Substitutions in a minibinder against Cas6/Cse3/CasE

A helical glycine, with no side chain to cover its backbone, lies within the site considered here on the type I-E CRISPR-associated protein Cas6/Cse3/CasE from Micrococcales. All structures and binding outcomes below are computed, not measured.

Target: MTFLSRIYINPRTRGGRLFLTNRQAMHAAVEGCFPPDGIDKSTGRVLWRLDKDRYRQTLYVVSPIKPDMRHIVEQAGWDGQEWDTADYSTFLSKLDNGQKWAFRLVANPVKALSRGEGTRGKIVPHVGVEHQKRWLLERAHKHGFSLNVQDSAGEIPDLAVTERLDHRFAKSRVSGTNRARQRITLRLVQFDGSLTVEDAGELREVLVQGIGRGRAYGGGLLTLRRIEPNGLS

Starting binder: MNLDEKFKELEKRLEKLSDDQEELRGMFRVIYGIYKNAKRQEPAWQEGMYKRIDKKLDAMEEIVDELEKEQQ

Computed backbone of the complex, before any changes:
Amino acid sequence: MTFLSRIYINPRTRGGRLFLTNRQAMHAAVEGCFPPDGIDKSTGRVLWRLDKDRYRQTLYVVSPIKPDMRHIVEQAGWDGQEWDTADYSTFLSKLDNGQKWAFRLVANPVKALSRGEGTRGKIVPHVGVEHQKRWLLERAHKHGFSLNVQDSAGEIPDLAVTERLDHRFAKSRVSGTNRARQRITLRLVQFDGSLTVEDAGELREVLVQGIGRGRAYGGGLLTLRRIEPNGLS
Amino acid sequence: MNLDEKFKELEKRLEKLSDDQEELRGMFRVIYGIYKNAKRQEPAWQEGMYKRIDKKLDAMEEIVDELEKEQQ
Repeated sequence: MTFLSRIYINPRTRGGRLFLTNRQAMHAAVEGCFPPDGIDKSTGRVLWRLDKDRYRQTLYVVSPIKPDMRHIVEQAGWDGQEWDTADYSTFLSKLDNGQKWAFRLVANPVKALSRGEGTRGKIVPHVGVEHQKRWLLERAHKHGFSLNVQDSAGEIPDLAVTERLDHRFAKSRVSGTNRARQRITLRLVQFDGSLTVEDAGELREVLVQGIGRGRAYGGGLLTLRRIEPNGLS
Repeated sequence: MNLDEKFKELEKRLEKLSDDQEELRGMFRVIYGIYKNAKRQEPAWQEGMYKRIDKKLDAMEEIVDELEKEQQ
């Protein structure tokens, strides 16, 4: 059972401004929607994403159990509004091969540095738009989808980087004996485009488990929407 | 280093301190909200949440202690 929840964030409140600008604060708030140890990661993960449109700031949460968002409403909600939770499993069950969808994804495109034998690959972010797009293109097929093409020659994917959302963590000391310096730089990139379902089972898994790194900080939530009709004129 | 550079550098340091304090106050409010919400939940949820909250408060106290030492 998977749930999709939505709450509108009021950017004029102190709490709303914090949640919209500090992903550590939002992570804590989302984590606080669920009982501790109440989610078995093998059944699903908590995914979230902040969407900004012309008139609204929206928090979406995908989770294997229903969230209690009361503390978010109290700190950052609009007057008289709460949150909505829907059964996401119904939508997921209707996915089928060959369907076409518009999509959005906020993710952390990274690469492993390879230095030959004996050198462990360090994970670093992709910084260029073309590398960021390639990161998603390389992962699409294994996640059960392909990106639609925009041109008759079939060469230009319908894929755009529409936001860059750098987030740098102030890391507390880790009490590990591993001597690891815990500096975390999270570069989040918003992708928009359209896709075709190639393997509905794999795509369902990705919609529930997420794509890539940084899930705790609002990365990895892929969402689908109906493709808007071209030209209302 | 000329004075313009010194002013710019000190301004950056002051801004960072202000940002750090604001972030700390913001996180405190988030934790307090989670605490109030946990008080409304079933006892089993409460127990685990209080342990998580206490751990977060311990971490915050450590940060505050370090900031207070730097002001001595």

The 72-residue binder meets this glycine, Gly32, and the surrounding surface with its second and third helices. Each design is made from the running best, initially the starting binder, and compared with it.

Design 1. I34V shortens the binder's Ile34, which rests on target Gly32 and His71 from helix 2. All told, the variant is predicted to bind more strongly. Valine keeps Gly32 but releases His71, which now hydrogen-bonds to binder Asn37. The smaller side chain may let that polar pair settle. I34V enters the running best.

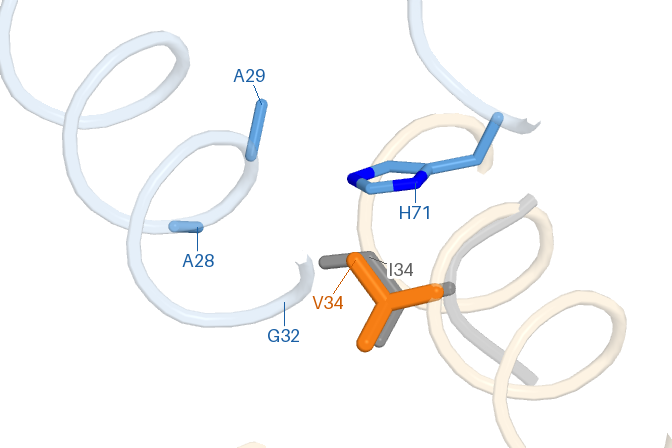
I34V near target Gly32 and His71, with the old side chain gray, the new one orange and target residues blue. Each close-up shows one of several predicted models, with close polar atoms joined by dashes; the text counts only contacts that most of the models share.

Design 2. R40E reverses the charge of binder Arg40, which lies against target Arg70 and forms a salt bridge with Glu74. The computed verdict is reduced binding. Glutamate pairs with Arg70 instead, and binder Asn37 loses its hold on His71. The new salt bridge and small gains elsewhere apparently do not repay these losses.

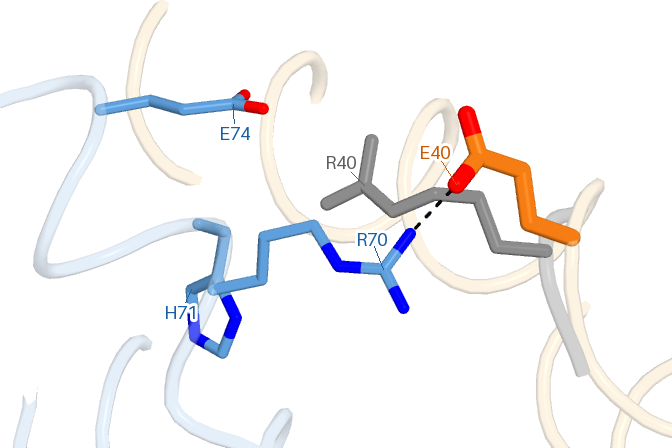
R40E with target Arg70, His71 and Glu74.

Design 3. E23H+N37V replaces two helix 2 residues: Glu23, which grazes target Asn22 and Gln24, and Asn37, the partner of His71. For this mutant, predicted binding is greatly diminished, and no reliable placement on the target emerges. Valine cannot supply asparagine's hydrogen bond, a plausible cause, although the two substitutions are not separated.

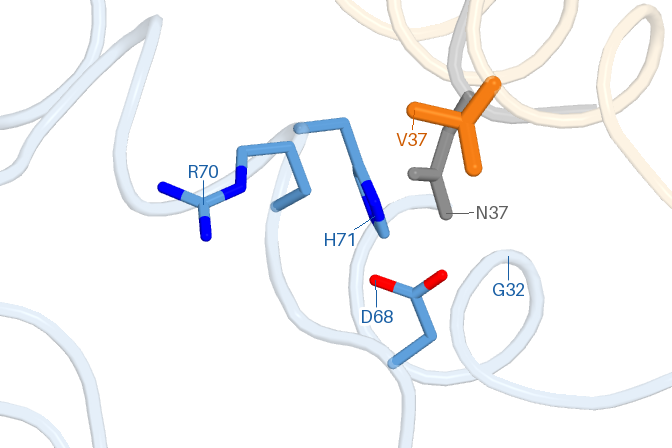
N37V with target Gly32, Asp68, Arg70 and His71.

Design 4. E70D shortens binder Glu70, which forms a salt bridge from helix 3 to target Arg179. If it is applied, binding is expected to stay about flat. Aspartate makes no lasting contact, while binder Glu62 takes up Arg179, suggesting that this ion pair is replaceable. The running best is unchanged.

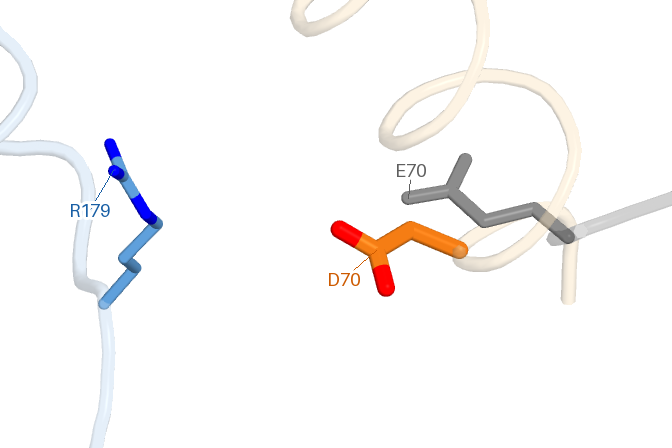
E70D with target Arg179.

Design 5. R29Y+N37D alters binder Arg29, which lies against the like-charged target Arg14, and Asn37, which bonds to His71. Probably, the pair leaves the binder holding the target far less tightly, as the model finds no dependable bound arrangement. Aspartate lacks the amide's hydrogen-bond donor and brings a charge near target Asp68, but the bulky tyrosine could also be responsible.

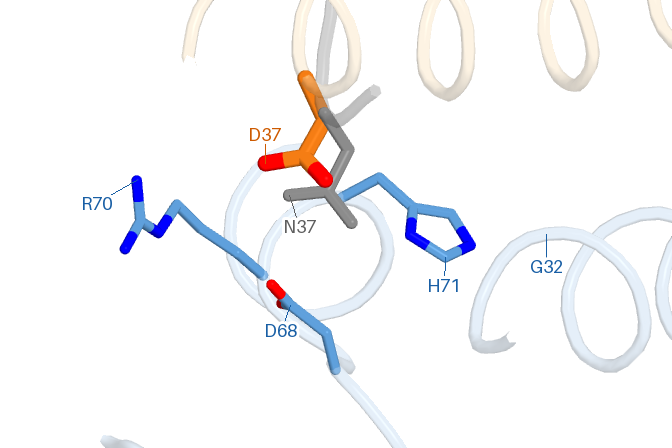
N37D with target Gly32, Asp68, Arg70 and His71.

Design 6. K16W+V30Y puts aromatic rings in place of binder Lys16, on helix 1 near target Arg183, and Val30, which nestles against Phe19, Ala28 and Ala29. The variant is predicted to bind much worse, and its position on the target is unresolved. Tyrosine may be too large for the space valine fills, though a tryptophan effect cannot be excluded.

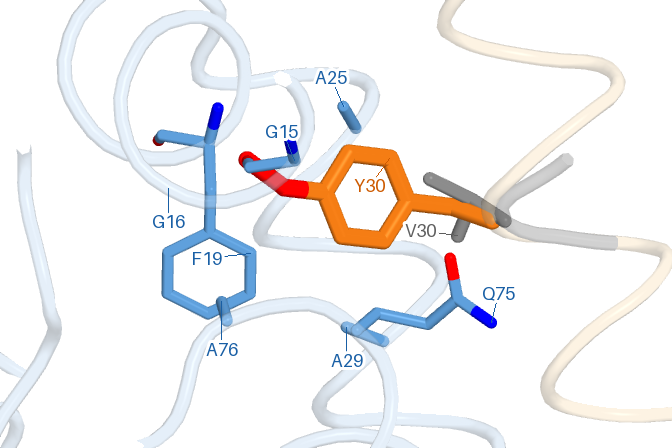
V30Y with target Phe19, Ala25 and Ala29.

Design 7. N37R alone replaces the binder's Asn37, which touches and hydrogen-bonds to target His71. Overall, the variant is predicted to bind far more weakly, with no credible complex. This loss belongs to position 37 itself. A long, charged side chain near target Arg70 probably cannot stand in for a short neutral amide, consistent with both earlier replacements here.

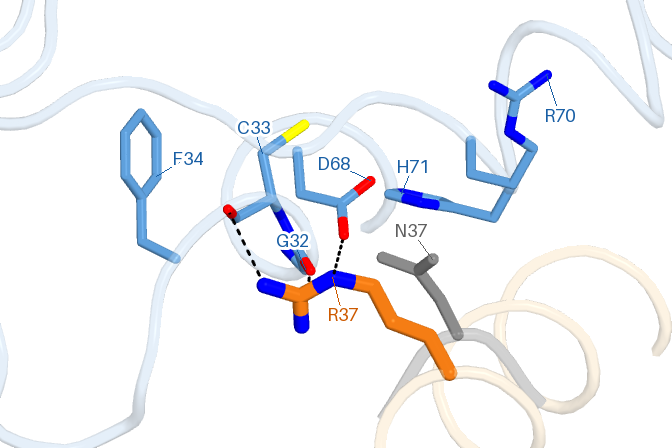
N37R with target Gly32, Asp68, Arg70 and His71.

Design 8. M49L exchanges the binder's Met49, which reaches from helix 3 to target Gly32 and Pro36, for another hydrophobic residue. The predicted verdict is sharply reduced binding. No trustworthy docking is available to explain it. Possibly the flexible, unbranched methionine follows this surface in a way that branched leucine cannot.

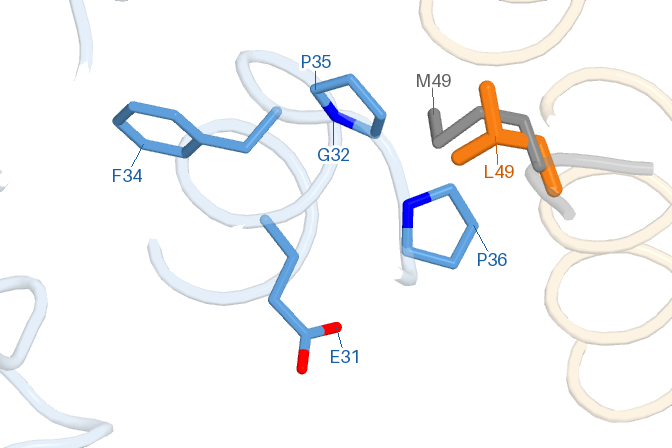
M49L with target Gly32, Pro35 and Pro36.

Design 9. Q41N+W45T shrinks binder Gln41, a loop residue hydrogen-bonded to target Asp68, and Trp45, which covers Cys33, Phe34 and Pro35 from helix 3. Modelled binding for this mutant is greatly diminished, and the binder finds no well-defined position. Losing the broad indole ring seems the likelier cause, but neither substitution is tested alone.

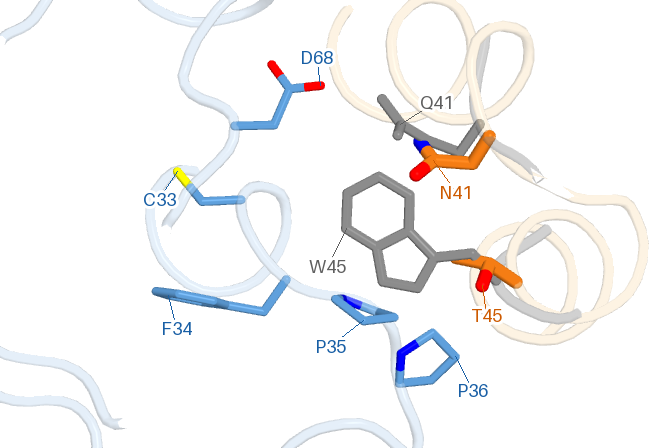
Q41N+W45T with target Cys33, Phe34, Pro35 and Asp68.

Design 10. G48W+R52N changes two helix 3 residues. Binder Gly48 only brushes target Pro36, while Arg52 lies on Glu31 and Pro36 and hydrogen-bonds to the Glu31 backbone. With both applied, binding is expected to fall steeply. Tryptophan spreads along the target loop from Pro35 to Gly38, but asparagine retains only Pro36. The added surface brings no net benefit; either crowding by the ring or the loss of Glu31 could be the reason.

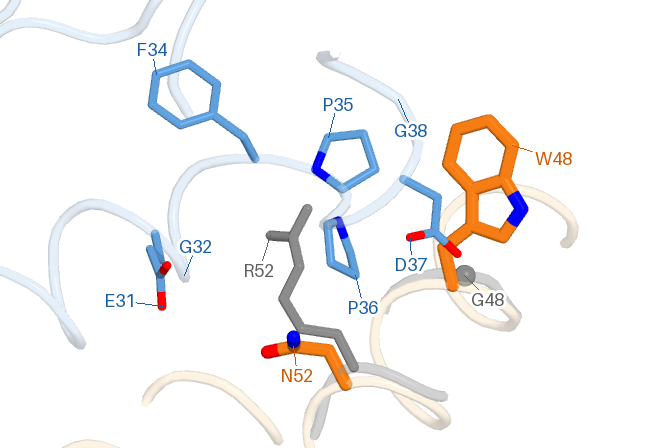
G48W+R52N with target Glu31 and the loop from Phe34 to Gly38.

Design 11. M27I+M60L replaces binder Met27, which sits on target Gln24 and Ala25 from helix 2, and Met60, a helix 3 residue without persistent target contact. The pair probably leaves the binder far more tightly bound, according to the prediction. Ile27 merely skims Leu18 and Asn22, Leu60 still makes no stable contact, and binder Glu23 gains a hydrogen bond to Asn22. These contacts hardly explain so large a gain, which may involve the binder's internal packing. Both substitutions enter the running best.

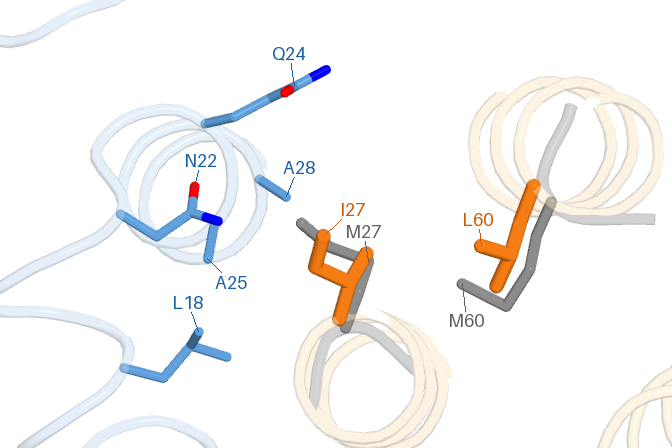
M27I+M60L with target Leu18, Asn22, Gln24 and Ala25.

Design 12. G26L+Q41N enlarges binder Gly26, in marginal contact with target Leu18, and shortens Gln41, the partner of Asp68. The variant is computed to bind worse. Leucine now rests on Leu18, and asparagine keeps the Asp68 bond. Despite new salt bridges elsewhere, binder Met49 leaves Gly32 and Arg52 loses its bond to the Glu31 backbone. Either substitution might shift how the helices sit.

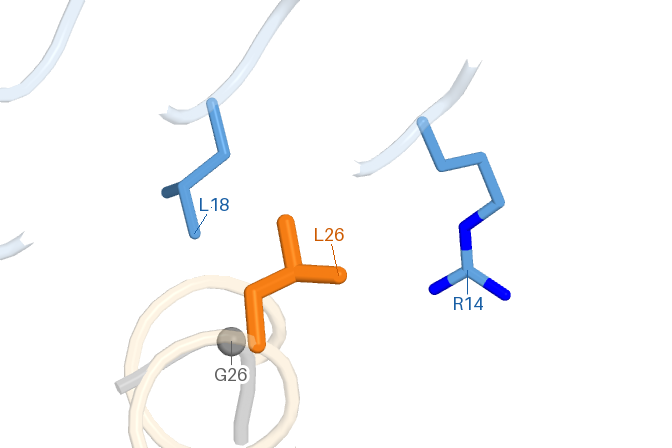
G26L with target Arg14 and Leu18.

Design 13. E23I+E62T removes two binder acids: Glu23, hydrogen-bonded to target Asn22, and Glu62, which just reaches Ser172 from helix 3. All told, predicted binding is essentially no different. Isoleucine only grazes Asn22 and threonine has no consistent partner, so both original contacts appear dispensable. The pair is not carried forward.

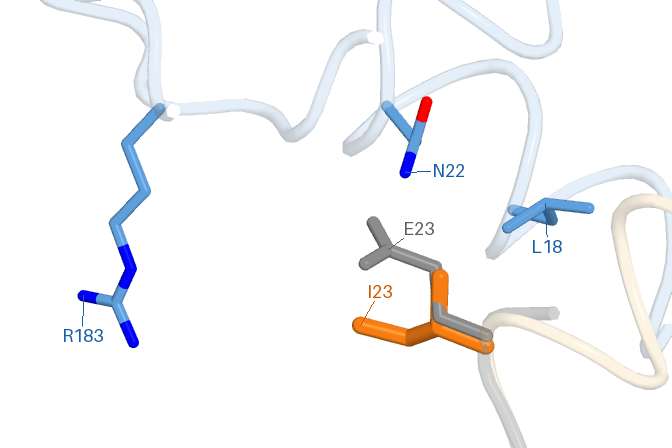
E23I with target Leu18, Asn22 and Arg183.

Design 14. I27M+R29K restores methionine at binder position 27, where isoleucine skims target Leu18 and Asn22, and replaces Arg29, which lies against Arg14. The computed verdict is improved binding. Met27 returns to Gln24 and Ala25, and Lys29 leaves Arg14, lightly touching Gln75. Target Arg14 now forms a salt bridge with binder Glu22. Relief of charge repulsion and renewed packing may both contribute. The pair enters the running best, which retains I34V and M60L.

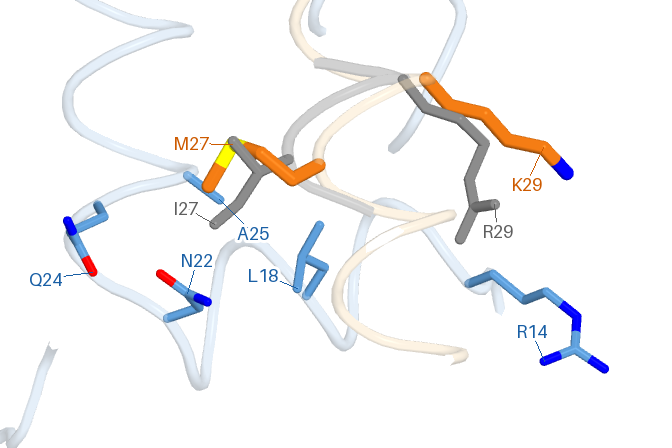
I27M+R29K with target Arg14, Gln24 and Ala25.

Design 15. R40Q neutralizes binder Arg40, still lying along target Arg70 and paired with Glu74. The mutant's predicted binding is greatly diminished. Glutamine scarcely reaches Arg70, and binder Asn37 loses its packing on His71 and its bonds to the Gly32 and Asp68 backbones. As R40E also disturbs Asn37, the long arginine probably both pairs with Glu74 and steadies this end of helix 2.

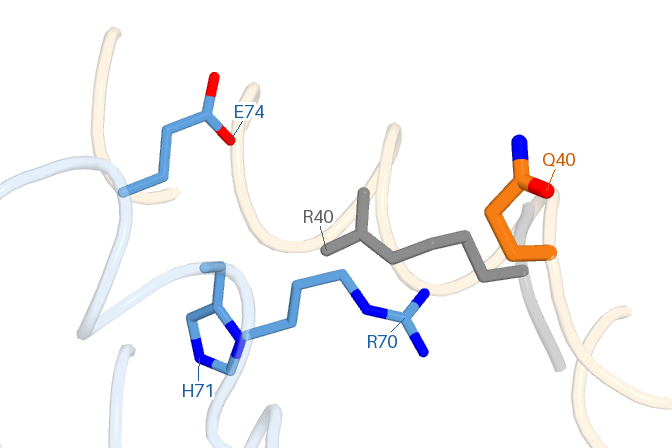
R40Q with target Arg70, His71 and Glu74.

Design 16. R52L replaces binder Arg52, which lies on target Glu31 and Pro36, forms a salt bridge with Glu31, and bonds to the Glu31 and Phe34 backbones. If it is applied, binding is expected to stay roughly level. Leucine gives up the polar bonds but still covers Glu31 and Pro36. That packing, partly lost with asparagine in design 10, may be what matters here. The running best keeps arginine.

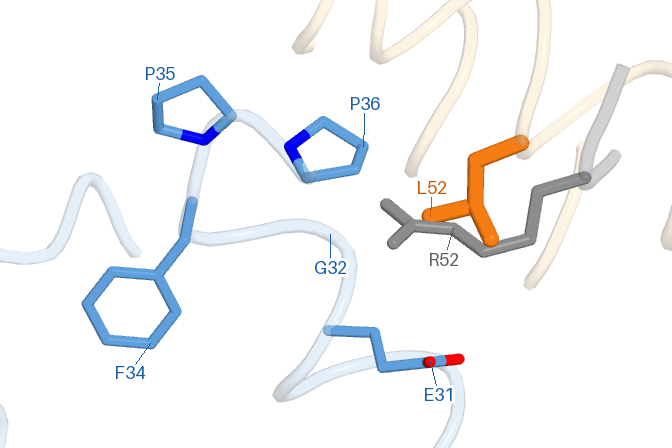
R52L with target Glu31, Phe34 and Pro36.

The best overall is design 14, which carries R29K+I34V+M60L and is predicted to bind far better than the start, with a confidently modelled interface.

Final binder: MNLDEKFKELEKRLEKLSDDQEELRGMFKVIYGVYKNAKRQEPAWQEGMYKRIDKKLDALEEIVDELEKEQQ

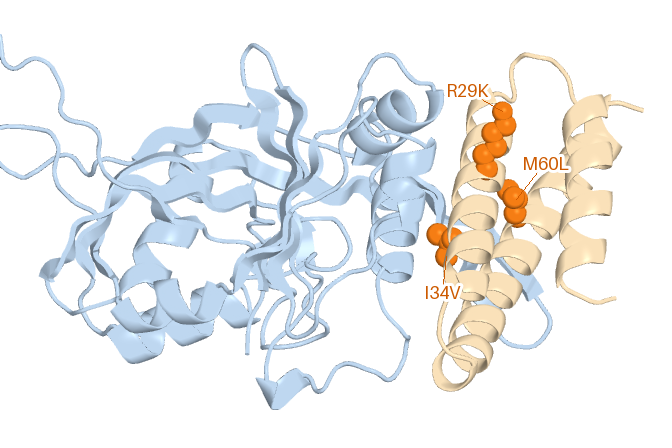
The final complex, with the target pale blue, the binder pale orange and the side chains that differ from the start as orange spheres.

On binder helix 2, the predictions favor compact hydrophobic residues against the target's helical face: valine at 34 over Gly32 and, less certainly, valine at 30 by Phe19 and Ala29. They favor a short neutral amide at binder position 37, bonding to target His71 and the Gly32 and Asp68 backbones, and arginine at 40 to reach Glu74. On helix 3, the target's Pro35 and Pro36 appear to want methionine at 49, probably tryptophan at 45, and a side chain at 52 that also covers Glu31, whether arginine or leucine.

Methionine at binder position 27, lysine at 29 and leucine at 60 are supported only in combination, while the acids at 23, 62 and 70 seem tolerant of change. The predictions argue against replacing Asn37 or Arg40 and against leucine at 49. Added bulk at binder positions 26, 30 and 48 also warrants caution, although each is tested only alongside a second substitution.